Client: My target is a bacterial PIG-L family deacetylase, or possibly one domain of it: MSLTKIALKIAAPAPKIEDFERFLFIGPHPDDIEIGAGATAAKLAAAGKQVSFLICLDGRYGMENAPAGMTSEQLIGVRKEEAIASALALGVERVTFLDFCDGGFYEVGALRDAMAKAVGESGAQVIFAPDPDCASECHTDHLNVGRIAKELAFFAPFDDIMARRGAKSAPVEAIALYMTARPNRFVKTAGYLERQLAALFDCHQSQFPRGCAAGKSIELYLKLRAADFGLRTLSRSAEGFRVLGRTQMHCLPEAGL

My starting binder is a nanobody: QVQLVESGGGVVQTGDSLMLSCTVSGHISNALAMGWFRQTPRKQREFVAAIFRYRDFTIYGNSVKGRFTVSRDNAKNMVYLRMNSLKPEDTAVYFCAVMLSGTFGARSSDAYTYWGQGTQVTVSS

Structure prediction before any mutation:
């Protein structure tokens, strides 16, 4: 670790997520927020914070475990209802759907402008989004949403730039990237992991029907991740994030290490 | 053009039951949910109940949970609010509203796009 990196960690540390009041969790598809940050969302909501979800793509092609005979078009509505039920189980009472087509069938500029509008309306101080720099991530929607979210986290306070995107500004102070290989902040989630798992598996049944292999694998993975991060924070469970505050978002290479 | 018309309001006694109806005229291809709100003078609209179009998932305001039931009849384009065990504090103008598929915010009136003109419910002591 360079001397510059050490000095930055002391003089300008990444912000602590729980110090803020208004949060927007951005997911590419229904269920992605719950997988990446669901325990944190539940904890913040239980603490009386303003928590809202933005779900960018409709997830219509998540057909592998969908009920027999269901079309991709019918799945759109089912997954919205599942996402709403799941958000409510986590204590989150506002969910915005942008309704872009799952699988990258959209103009990226249109997605960016719609996301900008939602960020502006949210008034968020912290944005959660999937880490677009995760080397193993191959899904174009996760990469696009993560890249746009990083851009918007930086630009959200700039009235004129947001206005060119048709949006209000928002006082964003930090972005917290989930599904990251390089977490620098952790949220202790004891008591909230169980809520995360329940929201995911009780509500998103078109994706994780009872007893399915995919659901068992994801459940094991989330429990192992929570335990691993818990050990790093001397707790039973935690979620990890890559957090960038305003100082770290621009022209500071050591913040990216 | 979408219009919502509430009916079934009136004056009842404490402990009575009442059923409100909301008729939706016009076509709404992107509706997510139908909701009921209520308003007394000098207060903001209070969320009462909502029902979703896909699987009849329902949500209730804390003050009415267990006493009120929302339901719908898609063939008739109607939404109902059955109000049991009415109290004087339930006295209000009740509004039906439609939430389009863009933003869910069941408890927030700003998430609803189309509104009816309301029906008065008065609960006497």
């Amino acid at each position: 670790m360079s001397l510059t990196k050490i000095a930055l960690k002391i003089a300008a540390p990444a912000p602590k997520i729980e110090d803020f009041e208004r949060f927007l969790f951005i997911g590419p598809h229904p269920d992605d927020i719950e997988i990446g940050a669901g325990a944190t969302a539940a904890k913040l909501a239980a603490a009386g914070k303003q928590v809202s979800f933005l779900i960018c793509l409709d997830g219509r092609y998540g057909m592998e475990n969908a009920p027999a005979g269901m079309t991709s078009e019918q799945l759109i509505g089912v997954r919205k209802e599942e996402a709403i039920a799941s958000a409510l189980a986590l204590g989150v009472e506002r969910v915005t759907f942008l309704d872009f087509c799952d699988g990258g069938f959209y103009e990226v500029g249109a997605l960016r402008d719609a996301m900008a509008k939602a960020v502006g309306e949210s008034g968020a101080q912290v944005i959660f989004a999937p880490d677009p720099d995760c080397a193993s991530e191959c899904h174009t929607d996760h990469l696009n949403v993560g890249r746009i979210a990083k851009e918007l986290a930086f630009f959200a306070p700039f009235d004129d730039i947001m206005a060119r995107r048709g949006a209000k500004s928002a006082p964003v102070e930090a972005i917290a990237l989930y599904m990251t290989a390089r977490p620098n902040r952790f949220v202790k989630t004891a008591g909230y992991l169980e809520r995360q798992l329940a929201a995911l598996f009780d509500c998103h049944q078109s994706q994780f029907p009872r007893g399915c292999a995919a659901g068992k694998s994801i459940e094991l993975y989330l429990k192992l991740r929570a335990a691993d991060f818990g050990l790093r924070t001397l707790s039973r469970s935690a979620e990890g994030f890559r957090v960038l505050g305003r100082t770290q978002m621009h022209c500071l290479p050591e913040a990216g290490l | 053009q979408v219009q919502l018309v509430e009916s079934g309001g009136g004056v009842v006694q404490t402990g009575d039951s009442l059923m409100l109806s909301c008729t939706v005229s016009g076509h709404i291809s992107n509706a997510l949910a139908m909701g009921w709100f209520r308003q007394t003078p000098r207060k903001q609209r209070e969320f009462v109940a909502a029902i979703f179009r896909y699987r009849d998932f329902t949500i209730y305001g804390n003050s009415v949970k267990g006493r009120f039931t929302v339901s719908r009849d898609n063939a008739k384009n109607m939404v109902y609010l059955r109000m049991n065990s009415l109290k004087p504090e339930d006295t209000a103008v009740y509004f039906c509203a439609v939430m389009l598929s863009g933003t869910f915010g069941a408890r927030s009136s700003d998430a609803y796009t189309y509104w009816g003109q309301g029906t008065q419910v008065t609960v006497s002591s």

Where does it sit?

Consultant: Against a helix and a neighbouring strand. All structures and changes in binding here are predicted, not measured, and numbering is sequential along each chain.

The target helix offers hydrophobic Ile84, Ala85 and Leu88 beside charged Lys80, Glu81 and Glu82. The binder's CDR1 and CDR2 loops lie on it, while CDR3 pairs with the backbone of target Val95 and Phe97 and forms salt bridges with target Glu93 and Arg94. Each variant is compared with its parent, the best design so far.

Client: What does Y54H/S101W do?

Consultant: It is predicted to be very harmful. Binder Tyr54 rested on target Gly77 and Glu81, and Ser101 hydrogen-bonded to target Lys80, but the variant cannot be placed reliably. Tryptophan may be too bulky, though either substitution could be responsible.

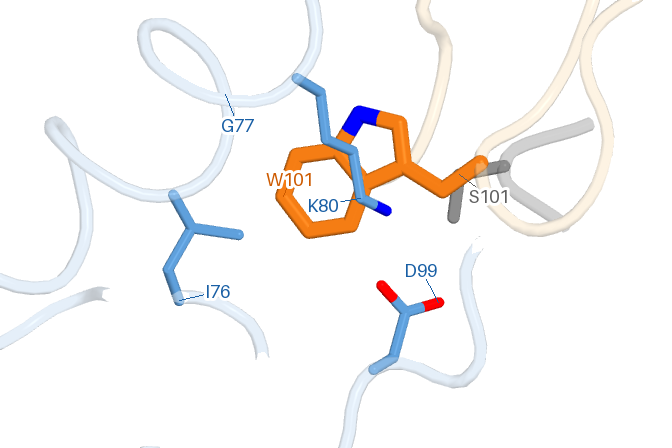
S101W near target Lys80 and Asp99, with the old side chain gray, the new one orange and target residues blue. Dashes in these pictures mark polar contacts in a single prediction; the discussion ignores those that don't recur across predictions.

Client: And R55D/R107Q?

Consultant: That variant is far less likely to bind, by the model. The arginines formed salt bridges with target Glu82 and Glu93, and no dependable pose remains. Removing both positive charges while adding an acid probably suits these glutamates poorly.

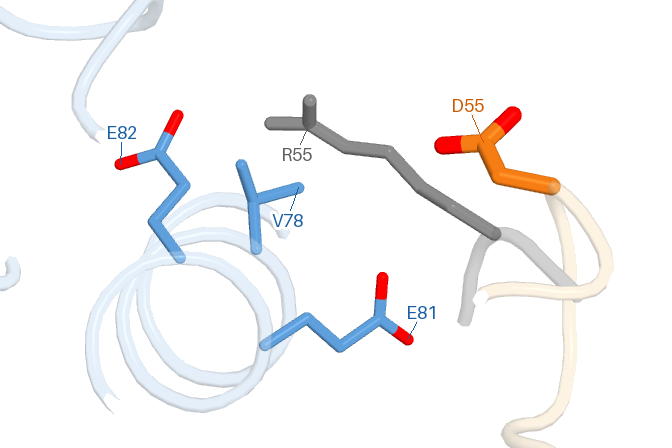
R55D beside target Val78, Glu81 and Glu82.

Client: What about L32F/F52E?

Consultant: The modelled interface deteriorates sharply, leaving the binder's position uncertain. Both original residues leaned on target Ile84, and Phe52 also on Glu81. Crowding in CDR1 or charge repulsion in CDR2 could explain it.

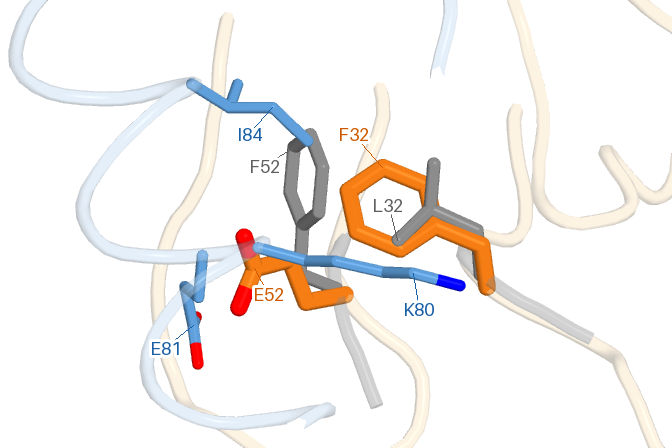
L32F/F52E laid onto the parent's pose, with target Lys80, Glu81 and Ile84.

Client: And F52E/I59V?

Consultant: This pair is predicted to be harmful. Binder Glu52 keeps target Ile84 but loses Glu81, perhaps through repulsion, and the shorter Val59 only grazes target Leu88, where isoleucine packed. The salt bridge to target Glu82 and hydrogen bond to Lys80 also go.

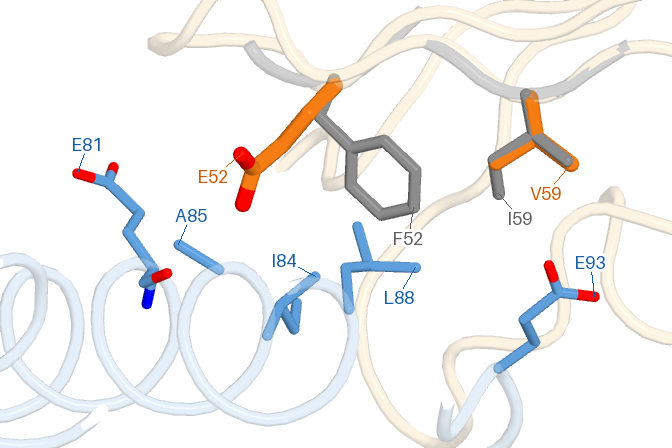
F52E/I59V near target Glu81, Ile84 and Leu88, with the parent laid onto the new pose.

Client: How does F52L fare?

Consultant: The modelled interface improves greatly, and this becomes the parent. Leucine touches the same target residues, Glu81 and Ile84, while binder Phe104 leaves target Glu93. The contacts don't explain the gain; a smaller hydrophobic side chain may simply fit the helix better.

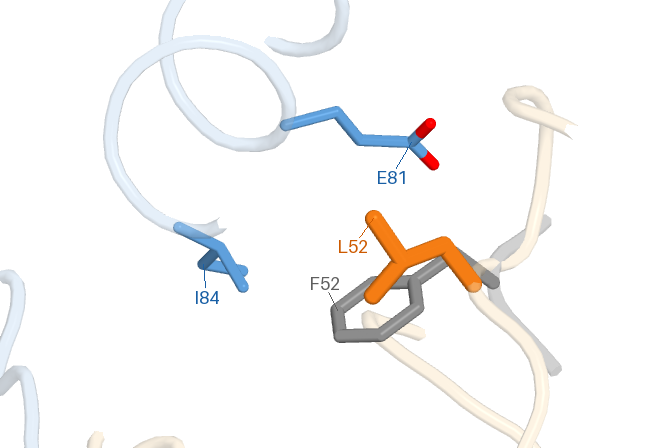
F52L against target Glu81 and Ile84.

Client: What happens with Y54R/G105D?

Consultant: The pair is predicted to be helpful and is carried forward. In CDR2, Arg54 keeps tyrosine's contacts with target Glu81, adds a salt bridge to it and reaches Gly77. In CDR3, where glycine only brushed target Glu93, Asp105 pairs with target Arg94, which loses its bridge to binder Asp110. Both new charges complement their surroundings, so either could contribute.

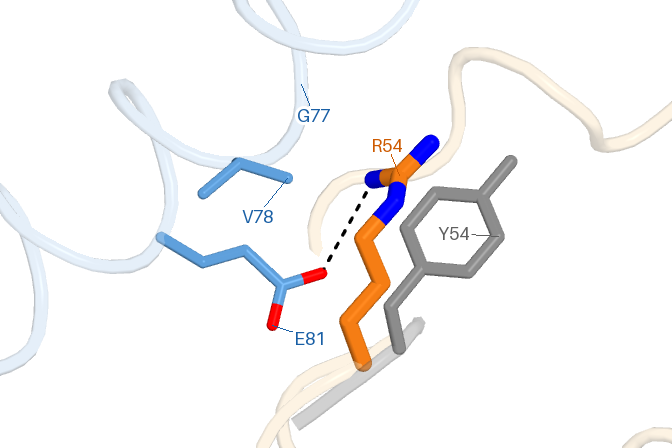
Y54R beside target Gly77, Val78 and Glu81.

Client: And R55N/F104K?

Consultant: By the model, binding is much less likely, and no credible pose emerges. Binder Arg55 touched target Glu81, Ala85 and Cys203, while Phe104 covered target Ile84 and Leu88. Burying a lysine on that hydrophobic patch is plausibly costly, but its effect isn't isolated.

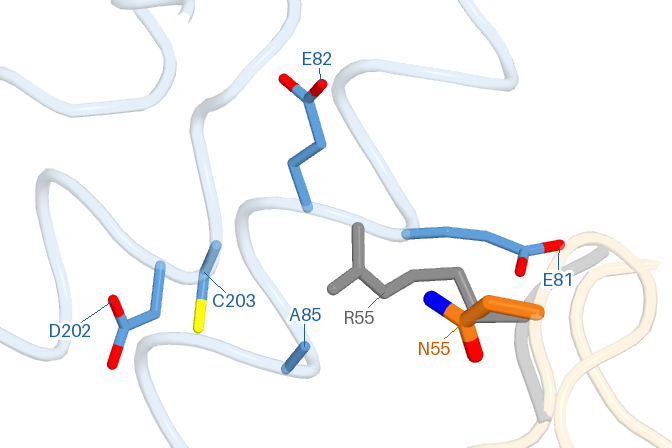
R55N laid onto the parent's pose, near target Glu81, Ala85 and Cys203.

Client: What of L32D/F104L?

Consultant: The modelled interface deteriorates severely. Binder Asp32 loses leucine's contacts with target Lys80 and Ile84. Leu104 still meets target Leu88 and Val95, but also gives up Ile84. Uncovering that isoleucine from two sides is a likely cause.

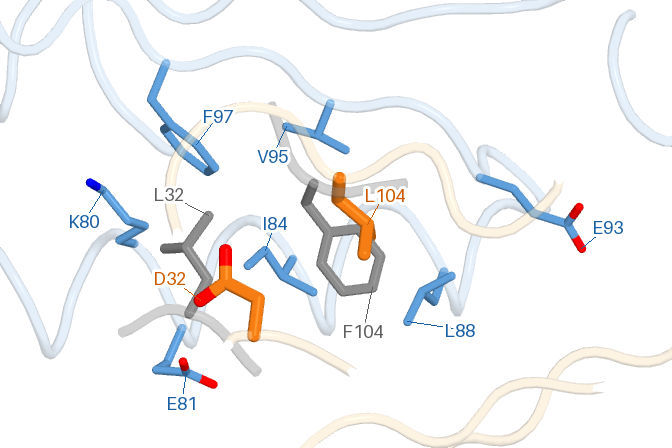
L32D/F104L around target Lys80, Ile84, Leu88 and Val95.

Client: And L32I/S108D?

Consultant: This variant is more likely to bind, by the model, and becomes the parent. Binder Ile32 keeps target Lys80 and Ile84 and adds Glu81. Asp108 forms a salt bridge with target Arg94, where serine had no lasting partner. Binder Arg55 also gains contacts with target Asp202 and Cys203. The credit cannot be divided between the substitutions.

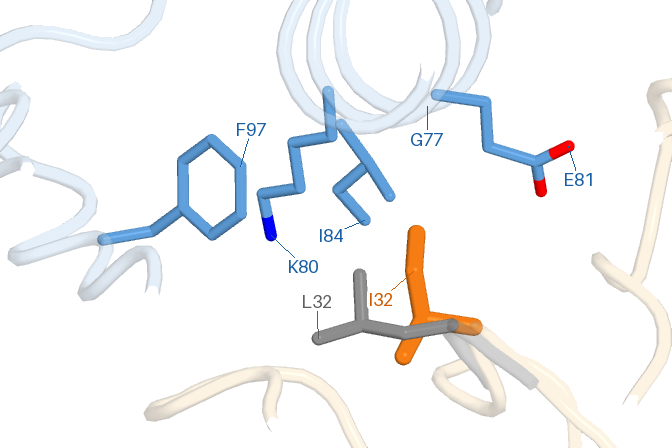
L32I among target Lys80, Glu81 and Ile84.

Client: What does A31I/F57V do?

Consultant: It is predicted to be harmless, without a gain, so the parent stays. Binder position 31 has no stable contact either way, and Val57 only skims target Ala85 and Leu88, which phenylalanine covered. That ring seems dispensable here.

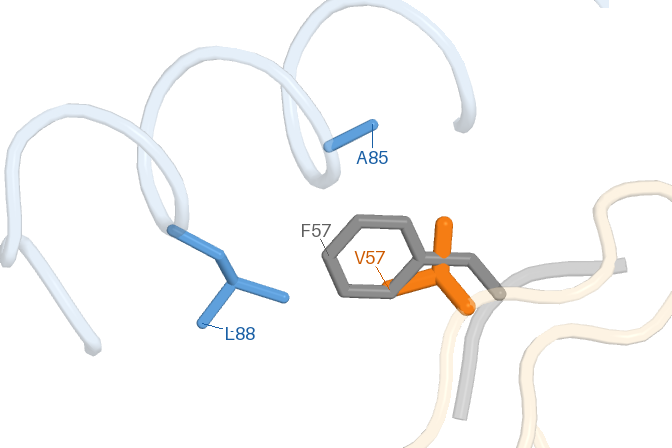
F57V next to target Ala85 and Leu88.

Client: And I32L/S101G?

Consultant: The modelled interface holds about level. Binder Leu32 retains only target Ile84, and Gly101 gives up serine's hydrogen bond to target Lys80, suggesting that bond contributes little.

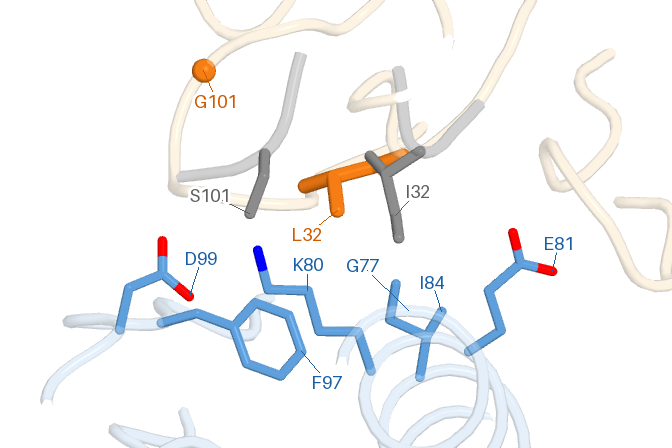
I32L/S101G near target Lys80, Glu81 and Ile84.

Client: How about R53H/R55S?

Consultant: It is about as likely to bind as the parent, by the model. Binder His53 gains a backbone hydrogen bond to target Glu81, which arginine hardly touched. Ser55 loses target Ala85, Asp202 and Cys203 but adds a hydrogen bond to Glu81, so gains may offset losses.

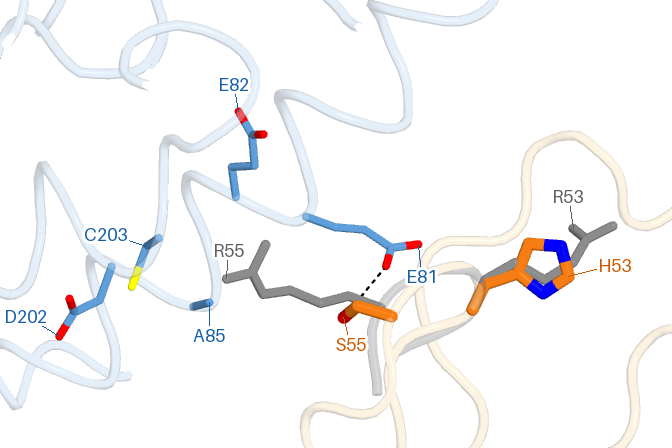
R53H/R55S with target Glu81, Ala85, Asp202 and Cys203.

Client: And I32L/F57V?

Consultant: Together they are predicted to be harmless. Binder Leu32 keeps only target Lys80, and Val57 again loosens the contact with target Ala85 and Leu88. The contacts don't explain why this lost packing costs so little.

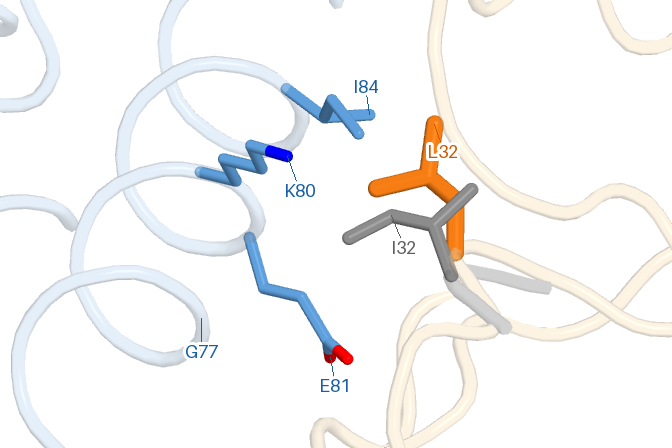
I32L beside target Lys80, Glu81 and Ile84.

Client: What about R53W/R107Y?

Consultant: The modelled interface is neither better nor worse. Binder position 53 stays at the fringe of target Glu81, and Tyr107 lies against target Glu93 in place of arginine's salt bridge. Packing may compensate for the lost charge.

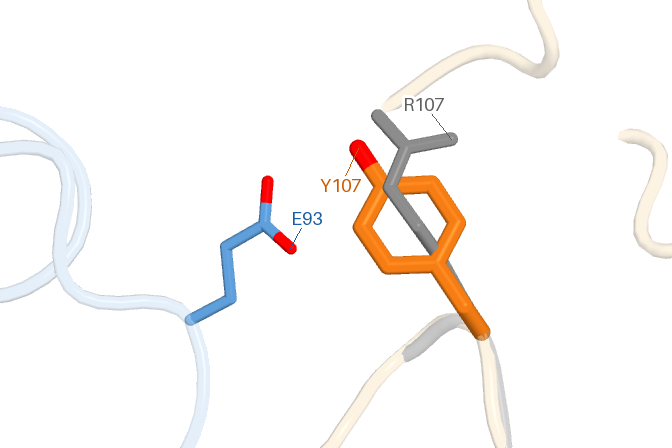
R107Y beside target Glu93.

Client: And A31I alone?

Consultant: That substitution is predicted to be harmful. Alanine had no steady contact and isoleucine scarcely reaches target Glu81, while neighbouring binder Ile32 loses target Lys80 and Ile84. The bulk may shift CDR1, though why it was tolerated alongside F57V is unclear.

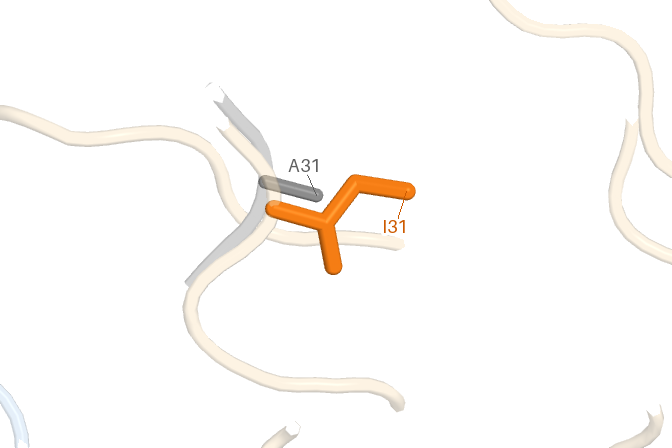
A31I, with no target residue close enough to draw.

Client: How does F104Y/A106W fare?

Consultant: It is far less likely to bind, by the model. Binder Tyr104 keeps target Ile84 and the backbone bond to Val95 but loses Leu88. Trp106 moves onto target Ile84 and Leu88, whereas alanine only brushed Glu93, and binder Asp108 loses its bridge to target Arg94. Two large rings may compete for one patch and distort CDR3.

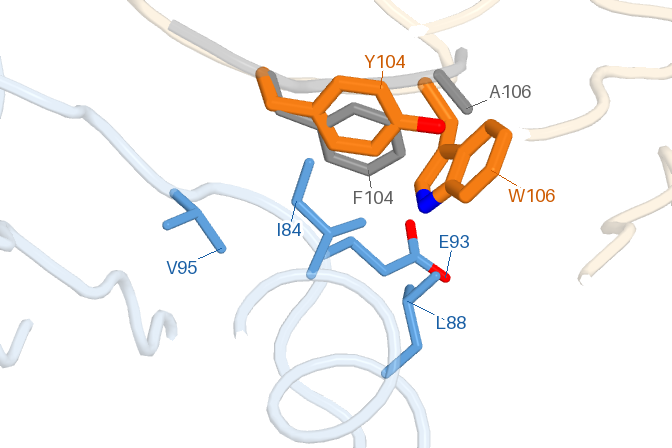
F104Y/A106W with target Ile84, Leu88, Glu93 and Val95.

Client: And R54F/G102N?

Consultant: The modelled interface deteriorates. Binder Phe54 stays on target Glu81 but loses the salt bridge and Gly77. Asn102 preserves glycine's backbone bond to target Phe97, while binder Ile32 slips off target Ile84. Lost charge pairing or strain from replacing glycine could be the cause.

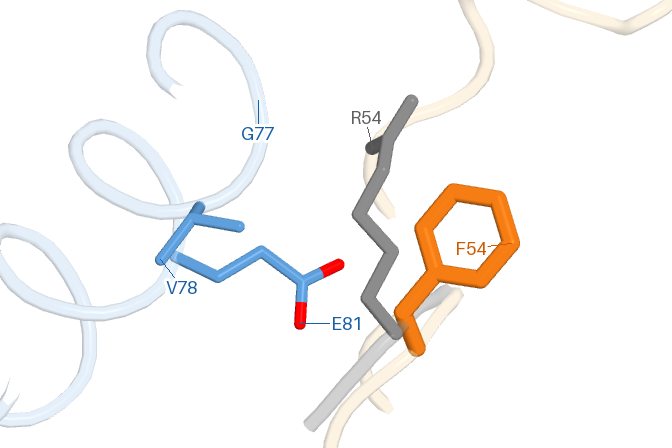
R54F beside target Gly77, Val78 and Glu81.

Client: Which design comes out best?

Consultant: The one carrying L32I/F52L/Y54R/G105D/S108D. It has a confidently predicted interface and is far more likely to bind than the start, by the model: QVQLVESGGGVVQTGDSLMLSCTVSGHISNAIAMGWFRQTPRKQREFVAAILRRRDFTIYGNSVKGRFTVSRDNAKNMVYLRMNSLKPEDTAVYFCAVMLSGTFDARDSDAYTYWGQGTQVTVSS

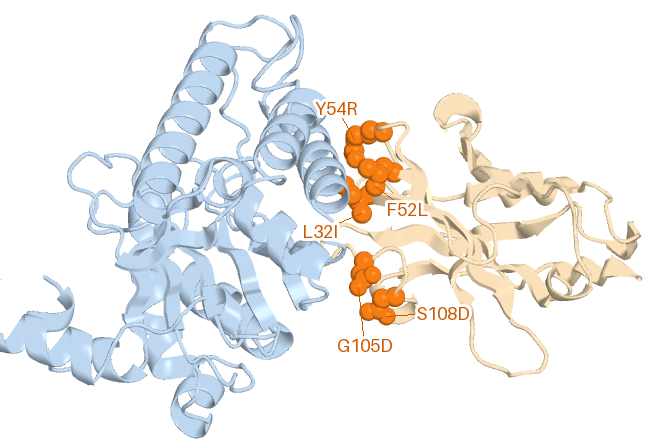
The final complex, with the target pale blue, the binder pale orange and side chains that differ from the start as orange spheres.

Client: So what does this target want from a binder?

Consultant: The predictions favor hydrophobic cover over target Ile84 and Leu88: isoleucine or leucine at binder position 32, Ile59, Phe104 and Leu52, the only substitution shown to help on its own. Around that, they favor complementary charges, with binder Arg54 at target Glu81 and binder Asp105 and Asp108 at target Arg94, while binder positions 102 and 104 pair with the target strand's backbone.

Binder positions 53, 55, 57, 101 and 107 tolerate some substitutions. The predictions argue against charges at 32, 52 or 104, an acid at 55, and extra bulk at 31, 101 or 106, although most of those warnings rest on paired substitutions.